Engineer: The target is an alpha/beta fold hydrolase from Gammaproteobacteria.

Target sequence: MTDPSATPVLPAAVVHGCAAGPAVPDVLLIHGAGGDHRHFPPALTDLPGVRVHALDLPGHGAAEGRFADSVEVYADAVAAYVESRGLARVVLAGHSMGGAVVMTLALRAPAWLRAQVLIGTGSRLKVLPVLFDLIDDDWPGAVATIVSGLFGPDADPAQVEAVRGRYLDGPPARLRADLRACTRFDIGERLGTLRLPTLVVSGALDVMTPPKYGRALAAAIPGAHHVEIAGAGHMLALERPQAVRAALAGFLTTLDHAQE

Starting binder: EIKVELFEMKDDPDFSNLIFIKDEDDKFLMAVDKDGELDSLLQISKKSFEKILKKYKKIYENDKGDEYVKKFVEVIEKFLKN

Predicted complex (target, then binder):
Amino acid sequence: MTDPSATPVLPAAVVHGCAAGPAVPDVLLIHGAGGDHRHFPPALTDLPGVRVHALDLPGHGAAEGRFADSVEVYADAVAAYVESRGLARVVLAGHSMGGAVVMTLALRAPAWLRAQVLIGTGSRLKVLPVLFDLIDDDWPGAVATIVSGLFGPDADPAQVEAVRGRYLDGPPARLRADLRACTRFDIGERLGTLRLPTLVVSGALDVMTPPKYGRALAAAIPGAHHVEIAGAGHMLALERPQAVRAALAGFLTTLDHAQE
Amino acid sequence: EIKVELFEMKDDPDFSNLIFIKDEDDKFLMAVDKDGELDSLLQISKKSFEKILKKYKKIYENDKGDEYVKKFVEVIEKFLKN
């Protein structure tokens, strides 16, 4: 039971798609630590026949409110967003920390949740303790270090610089809180209880959440399907947008067929 | 040409060792190891390592009985030498 005196803090959203009404599936895209909706490129937001909500979690991007150090708080915000808009058939797609948010919601089994897509994530999101030291004492160094692990070796330098600039412009406390939320997240023992359609997508060159994390998710969640994206690092949706789009679109088609 | 130093992370539930790597191009890297599997390979500049070292030297100066911090300082000093 939520505290009736607490005002829910809603994510902001950039909503894509012309379709309106309850028959149109809604896909919510949830970014990772320190990010915002721009972590999802047009290839993922411009899906035909689907309404896509690219979210900014509280305290991120255009969203009001405060960032949190708890995946559960972010999950509450996403649920509040879904319920405030009356969305009844939702696919949640989460990247990294956003994947933790998605799995947290999946464990709650809300009636509106149709399926989940887990992108560059894992059942535990380990954080190097030294990163907190860098955030506290050497913010530009912390950003440089994190960005060094975000992209594969063939990434577009302009894209890398755009992401680096956005991290650098954000408050250190936000990234610190998000990484603390990641460190606190561990649902490994509960993965086998998940019974919803699940797609797991990993970047083959991801050094932050290596593909073995995705394979472990798919092995533990009954019926999950794993796709490994060649040539992609941790920011796989930005690095290989068409491959990630193809995996997502194929999965969504499978959901439509199963529904009838 | 490749320099590697290891620091054991006692009682850490997620990591066994921190691994410090200086590659052939003089890039400074840090990784973690769990059960013999390398993970989380990140580039950390020499300047950032020097700031980390300075911080932990100060921590050690305030508690010289802390063998864990002493060992951490020694490993980073050895790694940054040359």

Analyst: All structures and binding changes here are computational predictions, not observations.

Engineer: What does D39I/I44N do to the starting binder?

Analyst: It gives a large predicted loss. In the parent, D39 on strand 4 rests against the target's P210 and hydrogen-bonds to Y213, while loop residue I44 touches the target's T145. Isoleucine cannot make that bond, and asparagine is less hydrophobic, but the mutant has no reliable pose to show which matters.

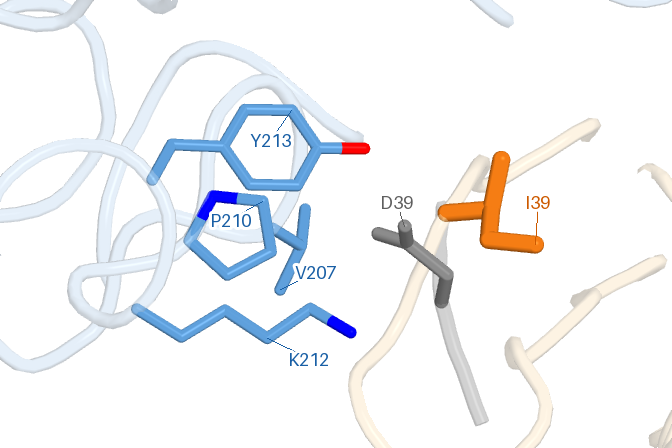
D39I near the target's V207, P210, K212 and Y213, with the old side chain gray, the new one orange and target residues blue. Throughout, dashed lines are the polar contacts of just the one model drawn; some don't hold up in repeat predictions, and the text doesn't count them.

Engineer: And I44A/K55R?

Analyst: A large predicted loss, with the binder's placement uncertain. The parent's K55, on helix 1, forms salt bridges with the target's D133 and D137. Arginine keeps that charge, so I suspect the hydrophobic bulk removed at 44.

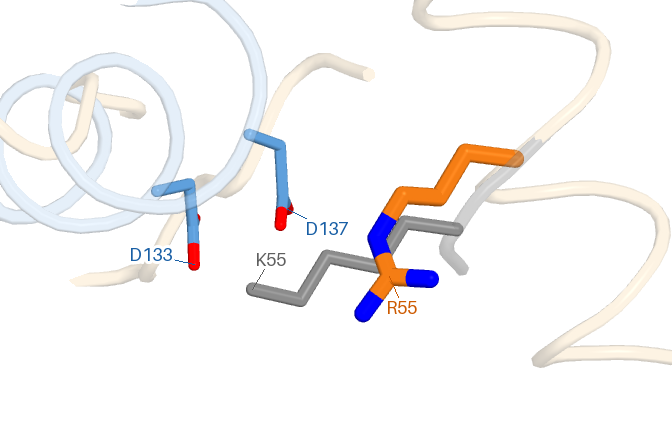
K55R laid onto the parent's pose, beside the target's D133 and D137.

Engineer: How does M9A/K34E fare?

Analyst: Predicted binding holds level. Both are loop changes: A9 gives up methionine's contact with the target's P129, while E34 pairs with the target's K126, where lysine had no lasting partner. The binder's D14 loses its salt bridge to the target's R124, so the effects may cancel.

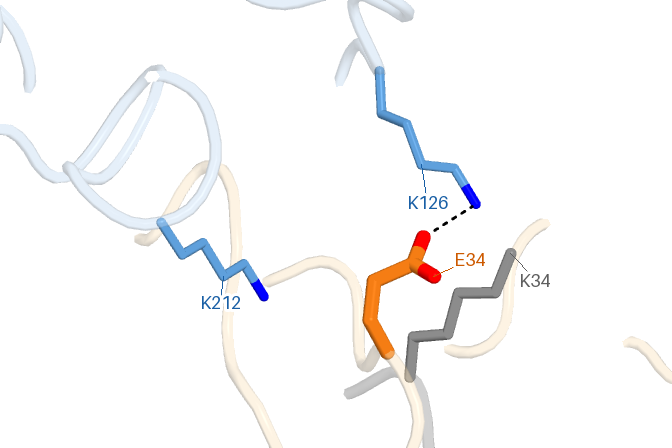
K34E with the target's K126 and K212.

Engineer: What about L18A/S48V?

Analyst: The predicted loss is large. L18, on strand 2, only grazed the target's L128, though alanine could weaken the binder's own packing. On helix 1, V48 trades serine's hydrogen bond to the target's D138 for contact with L134, which the binder's I52 stops touching. Either change could be responsible.

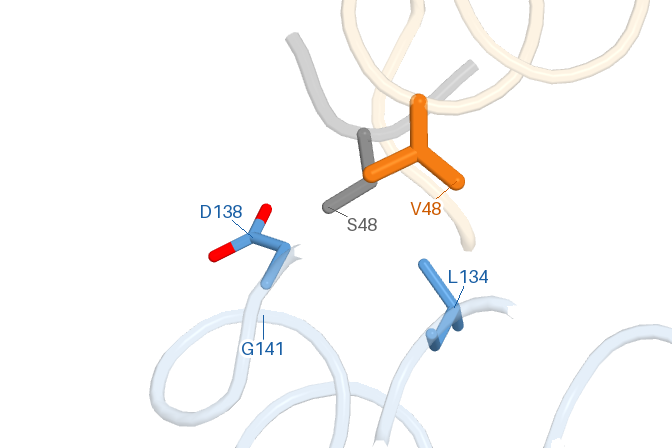
S48V among the target's L134, D138 and G141.

Engineer: Does P13F/K34M make a difference?

Analyst: Essentially none is predicted. Proline 13 brushed the target's R124, and phenylalanine finds no stable contact. M34 lies against R124 and makes a backbone hydrogen bond with the target's K212, but the binder's F15 leaves the target's L128. These loop positions seem tolerant.

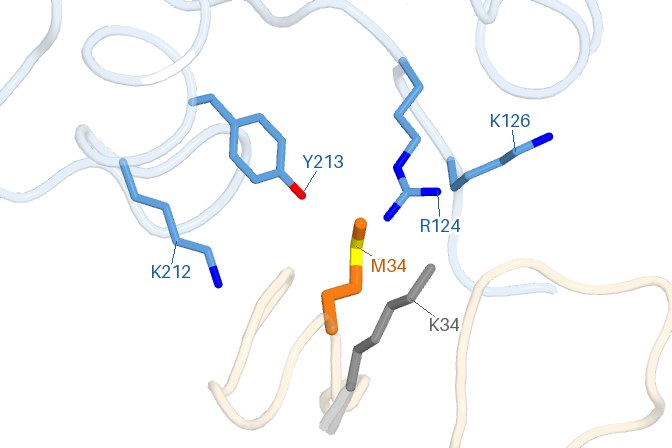
K34M with the target's R124, K126, K212 and Y213.

Engineer: What happens with E37Y/L42R?

Analyst: That pair brings a large predicted loss. Both sit on strand 4. Y37 forfeits glutamate's salt bridge with the target's K212. L42 nestled against the target's L131 and T145; arginine keeps T145 and reaches M208 but loses L131. A charge probably suits this hydrophobic spot poorly.

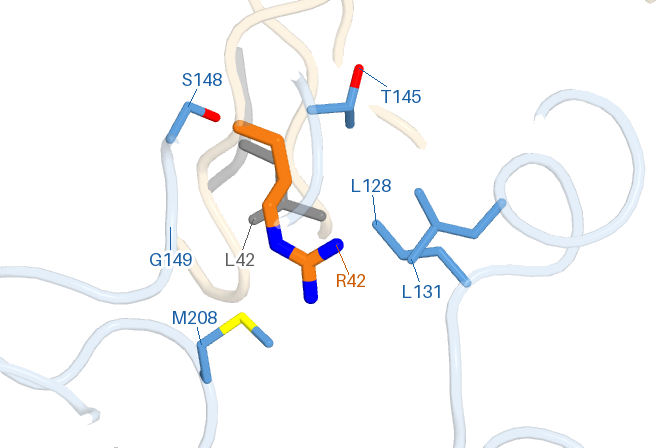
L42R amid the target's L128, L131, T145, S148, G149 and M208.

Engineer: And L42P/I44V?

Analyst: Another large predicted loss. P42 misses the target's L131, and the shorter V44 hardly reaches T145. The backbone hydrogen bond between the binder's S40 and the target's V207 also disappears, plausibly because proline distorts strand 4.

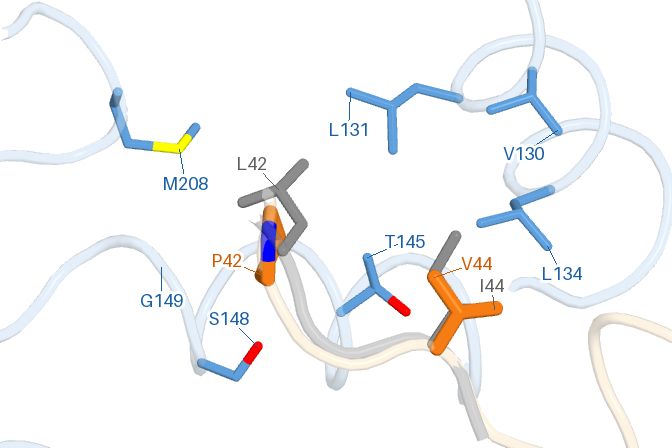
L42P/I44V with the target's V130, L131, L134, T145, S148, G149 and M208.

Engineer: Where does F15I/E37V land?

Analyst: About even with the parent in predicted binding. Loop residue 15 moves from the target's K126 and L128 to P129, and V37 cannot form the K212 salt bridge. That bridge looks dispensable here, which points toward L42R as the trouble in E37Y/L42R.

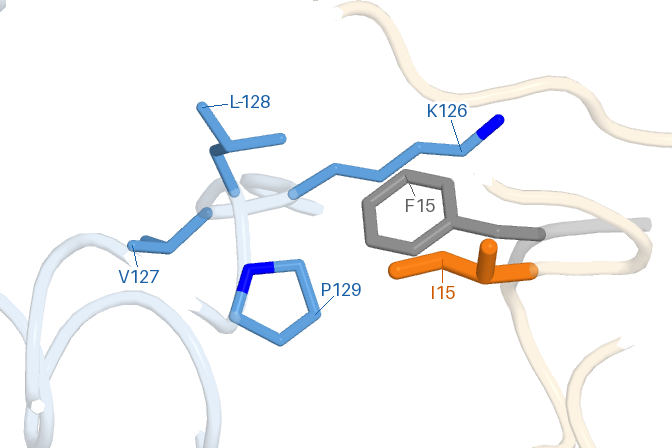
F15I beside the target's K126, V127, L128 and P129.

Engineer: What comes of S40K/K55R?

Analyst: A predicted gain, making this mutant the parent. K40, on strand 4, keeps serine's backbone bond to the target's V207. Its long side chain also lies along L128 and hydrogen-bonds to Y213 and the backbone of M208. R55 retains the target's D133 and D137 and adds D136, as arginine's broad charged tip allows. Either change, or both, may contribute.

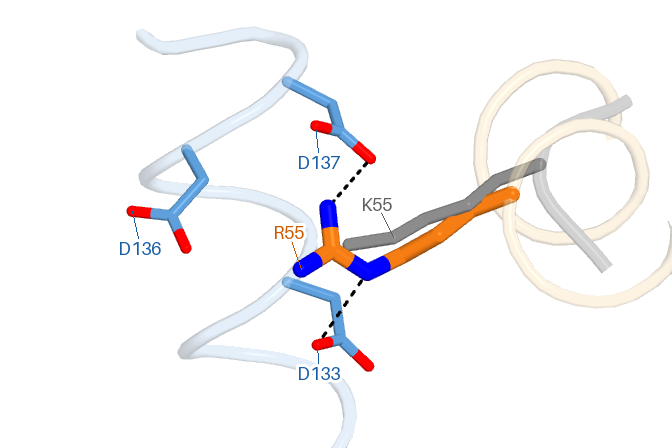
K55R facing the target's D133, D136 and D137.

Engineer: What does N17H/I52L do on that parent?

Analyst: It yields a predicted gain, and both changes carry forward. Position 17, on strand 2, has no persistent target contact either way. On helix 1, the parent's I52 touches the target's V130, while L52 spans V130 and L134, perhaps fitting that hydrophobic patch better. The binder's D33 also picks up salt bridges with the target's K126 and K212. Neither change is isolated.

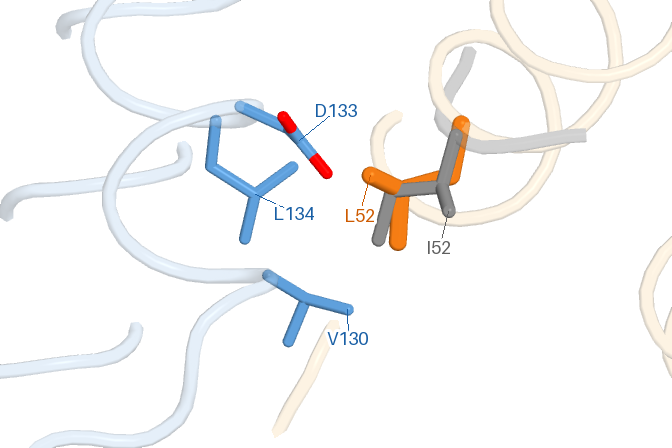
I52L against the target's V130, D133 and L134.

Engineer: How about L6I/Q43E?

Analyst: The model shows a large predicted loss. Position 6, on strand 1, stays off the target. On strand 4, E43 keeps glutamine's backbone hydrogen bonds to the target's T145 and S148, but adds a negative charge. The binder's I44 lets go of T145, and its K51 switches from the target's D138 to D137.

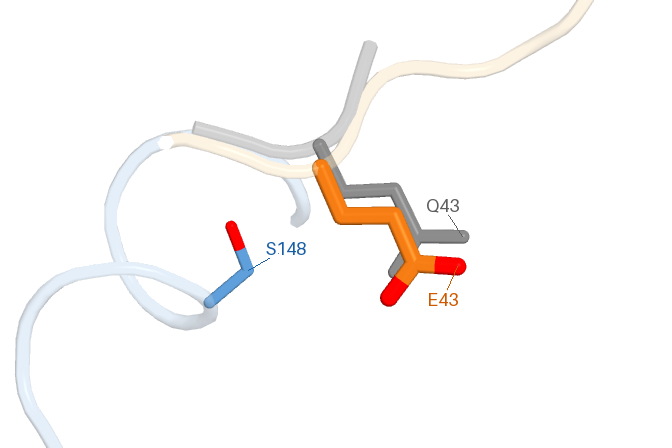
Q43E next to the target's S148.

Engineer: And E37D/R55K?

Analyst: Both keep their charge, yet the predicted loss is large. D37 still pairs with the target's K212, but K55 holds only D133, where arginine also held D137. The binder's I44 and K51 lose the target's T145 and D138, respectively. The shorter side chains may shift how the binder sits.

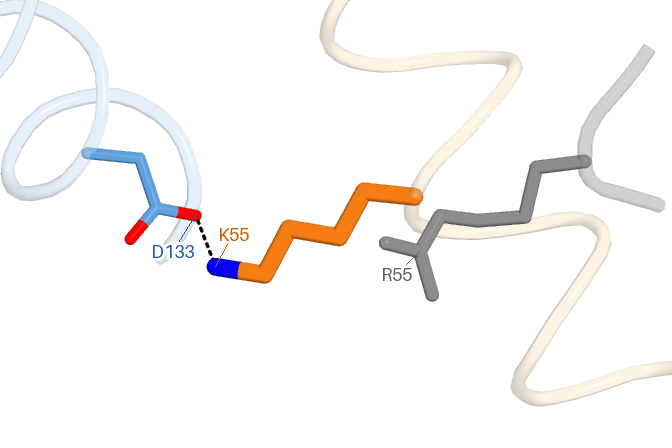
R55K near the target's D133, with the parent laid onto the mutant's pose.

Engineer: What is the result for F7Q/Q43E?

Analyst: A large predicted loss. Position 7, on strand 1, has no regular target contact, though removing phenylalanine could affect the fold. E43 keeps its backbone bonds and leans on the target's S148, while the binder's D33 loses both salt bridges. Glutamate 43 is shared by two losing mutants, but its own contacts don't explain why.

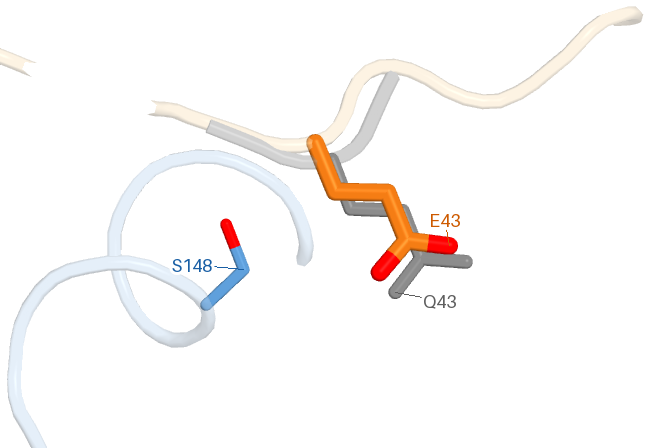
Q43E alongside the target's S148.

Engineer: What about L6I/D12N?

Analyst: Predicted binding is about unchanged, so the parent stays. I6 remains off the interface, and loop residue 12 just skims the target's P129 in either form. With L6I apparently tolerated, Q43E is the likelier cause of the L6I/Q43E loss.

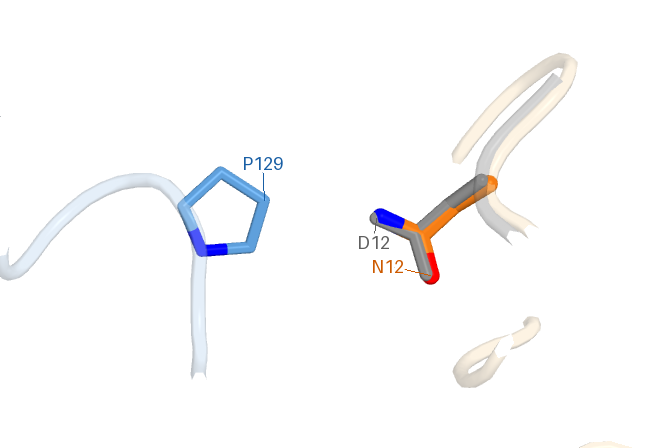
D12N near the target's P129.

Engineer: How does D39E/R55K compare?

Analyst: It comes out as a predicted loss, milder than the others. The longer E39 keeps the hydrogen bond to the target's Y213 and packs against it and P210, but swaps its salt bridge from K126 to K212. The binder's D33 loses both those lysines, possibly through competition. K55 keeps arginine's partners, so its share is unclear.

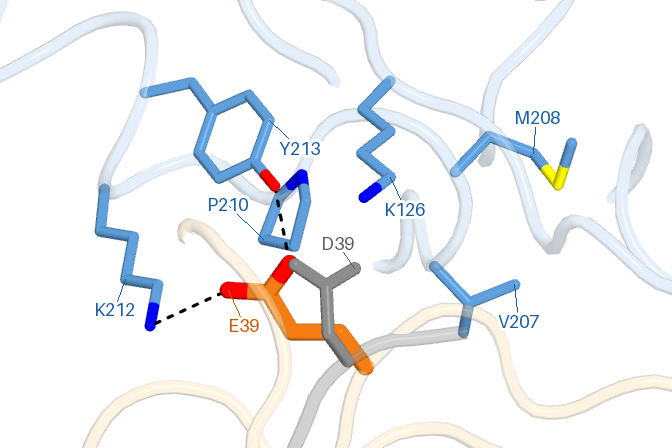
D39E with the target's K126, V207, M208, P210, K212 and Y213.

Engineer: And L42I/R55K?

Analyst: Here the predicted loss is large. K55 still pairs with the target's D133 and D137, but I42 keeps only T145. Like arginine and proline there, isoleucine loses the target's L131, suggesting that leucine's shape matters as well as its hydrophobicity.

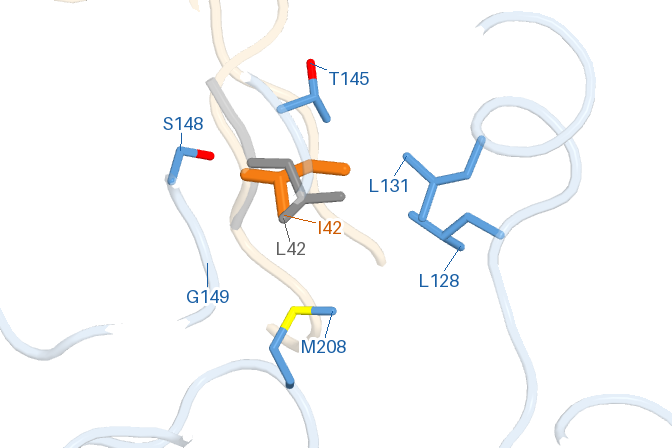
L42I amid the target's L128, L131, T145, S148, G149 and M208.

Engineer: Which design is best overall?

Analyst: The one carrying N17H/S40K/I52L/K55R, with a large predicted gain over the start and a confidently modelled interface.

Its sequence: EIKVELFEMKDDPDFSHLIFIKDEDDKFLMAVDKDGELDKLLQISKKSFEKLLKRYKKIYENDKGDEYVKKFVEVIEKFLKN

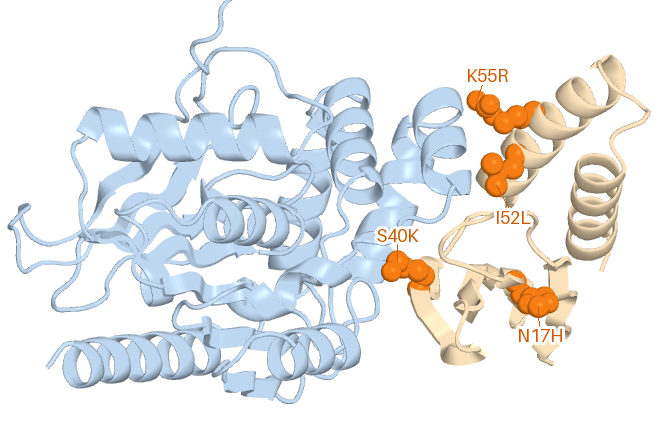
The whole final complex, with the target pale blue, the binder pale orange and side chains that differ from the start as orange spheres.

Engineer: What does this target want from a binder?

Analyst: The predictions favor an interface carried by strand 4 and helix 1, though paired changes leave individual roles inferred. Around the strand, they favor a long, positive K40 reaching the target's L128 and M208, leucine at 42 against L131 and T145, neutral Q43, and bulky, hydrophobic I44 on T145. Backbone bonds to the target's V207, T145 and S148 hold this strand, while the binder's D33 and D39 meet the target's K126, K212 and Y213 between them.

On the helix, they favor leucine at 52 over the target's V130 and L134, bordered by polar side chains: S48 and K51 for the target's D138, R55 for D133 and D137, and Y56 for D133.

The binder's loop positions 9, 12, 13, 15 and 34 appear more forgiving. The predictions argue against replacing L42, shrinking I44 or making it polar, putting an acid at 43, and returning to lysine at 55.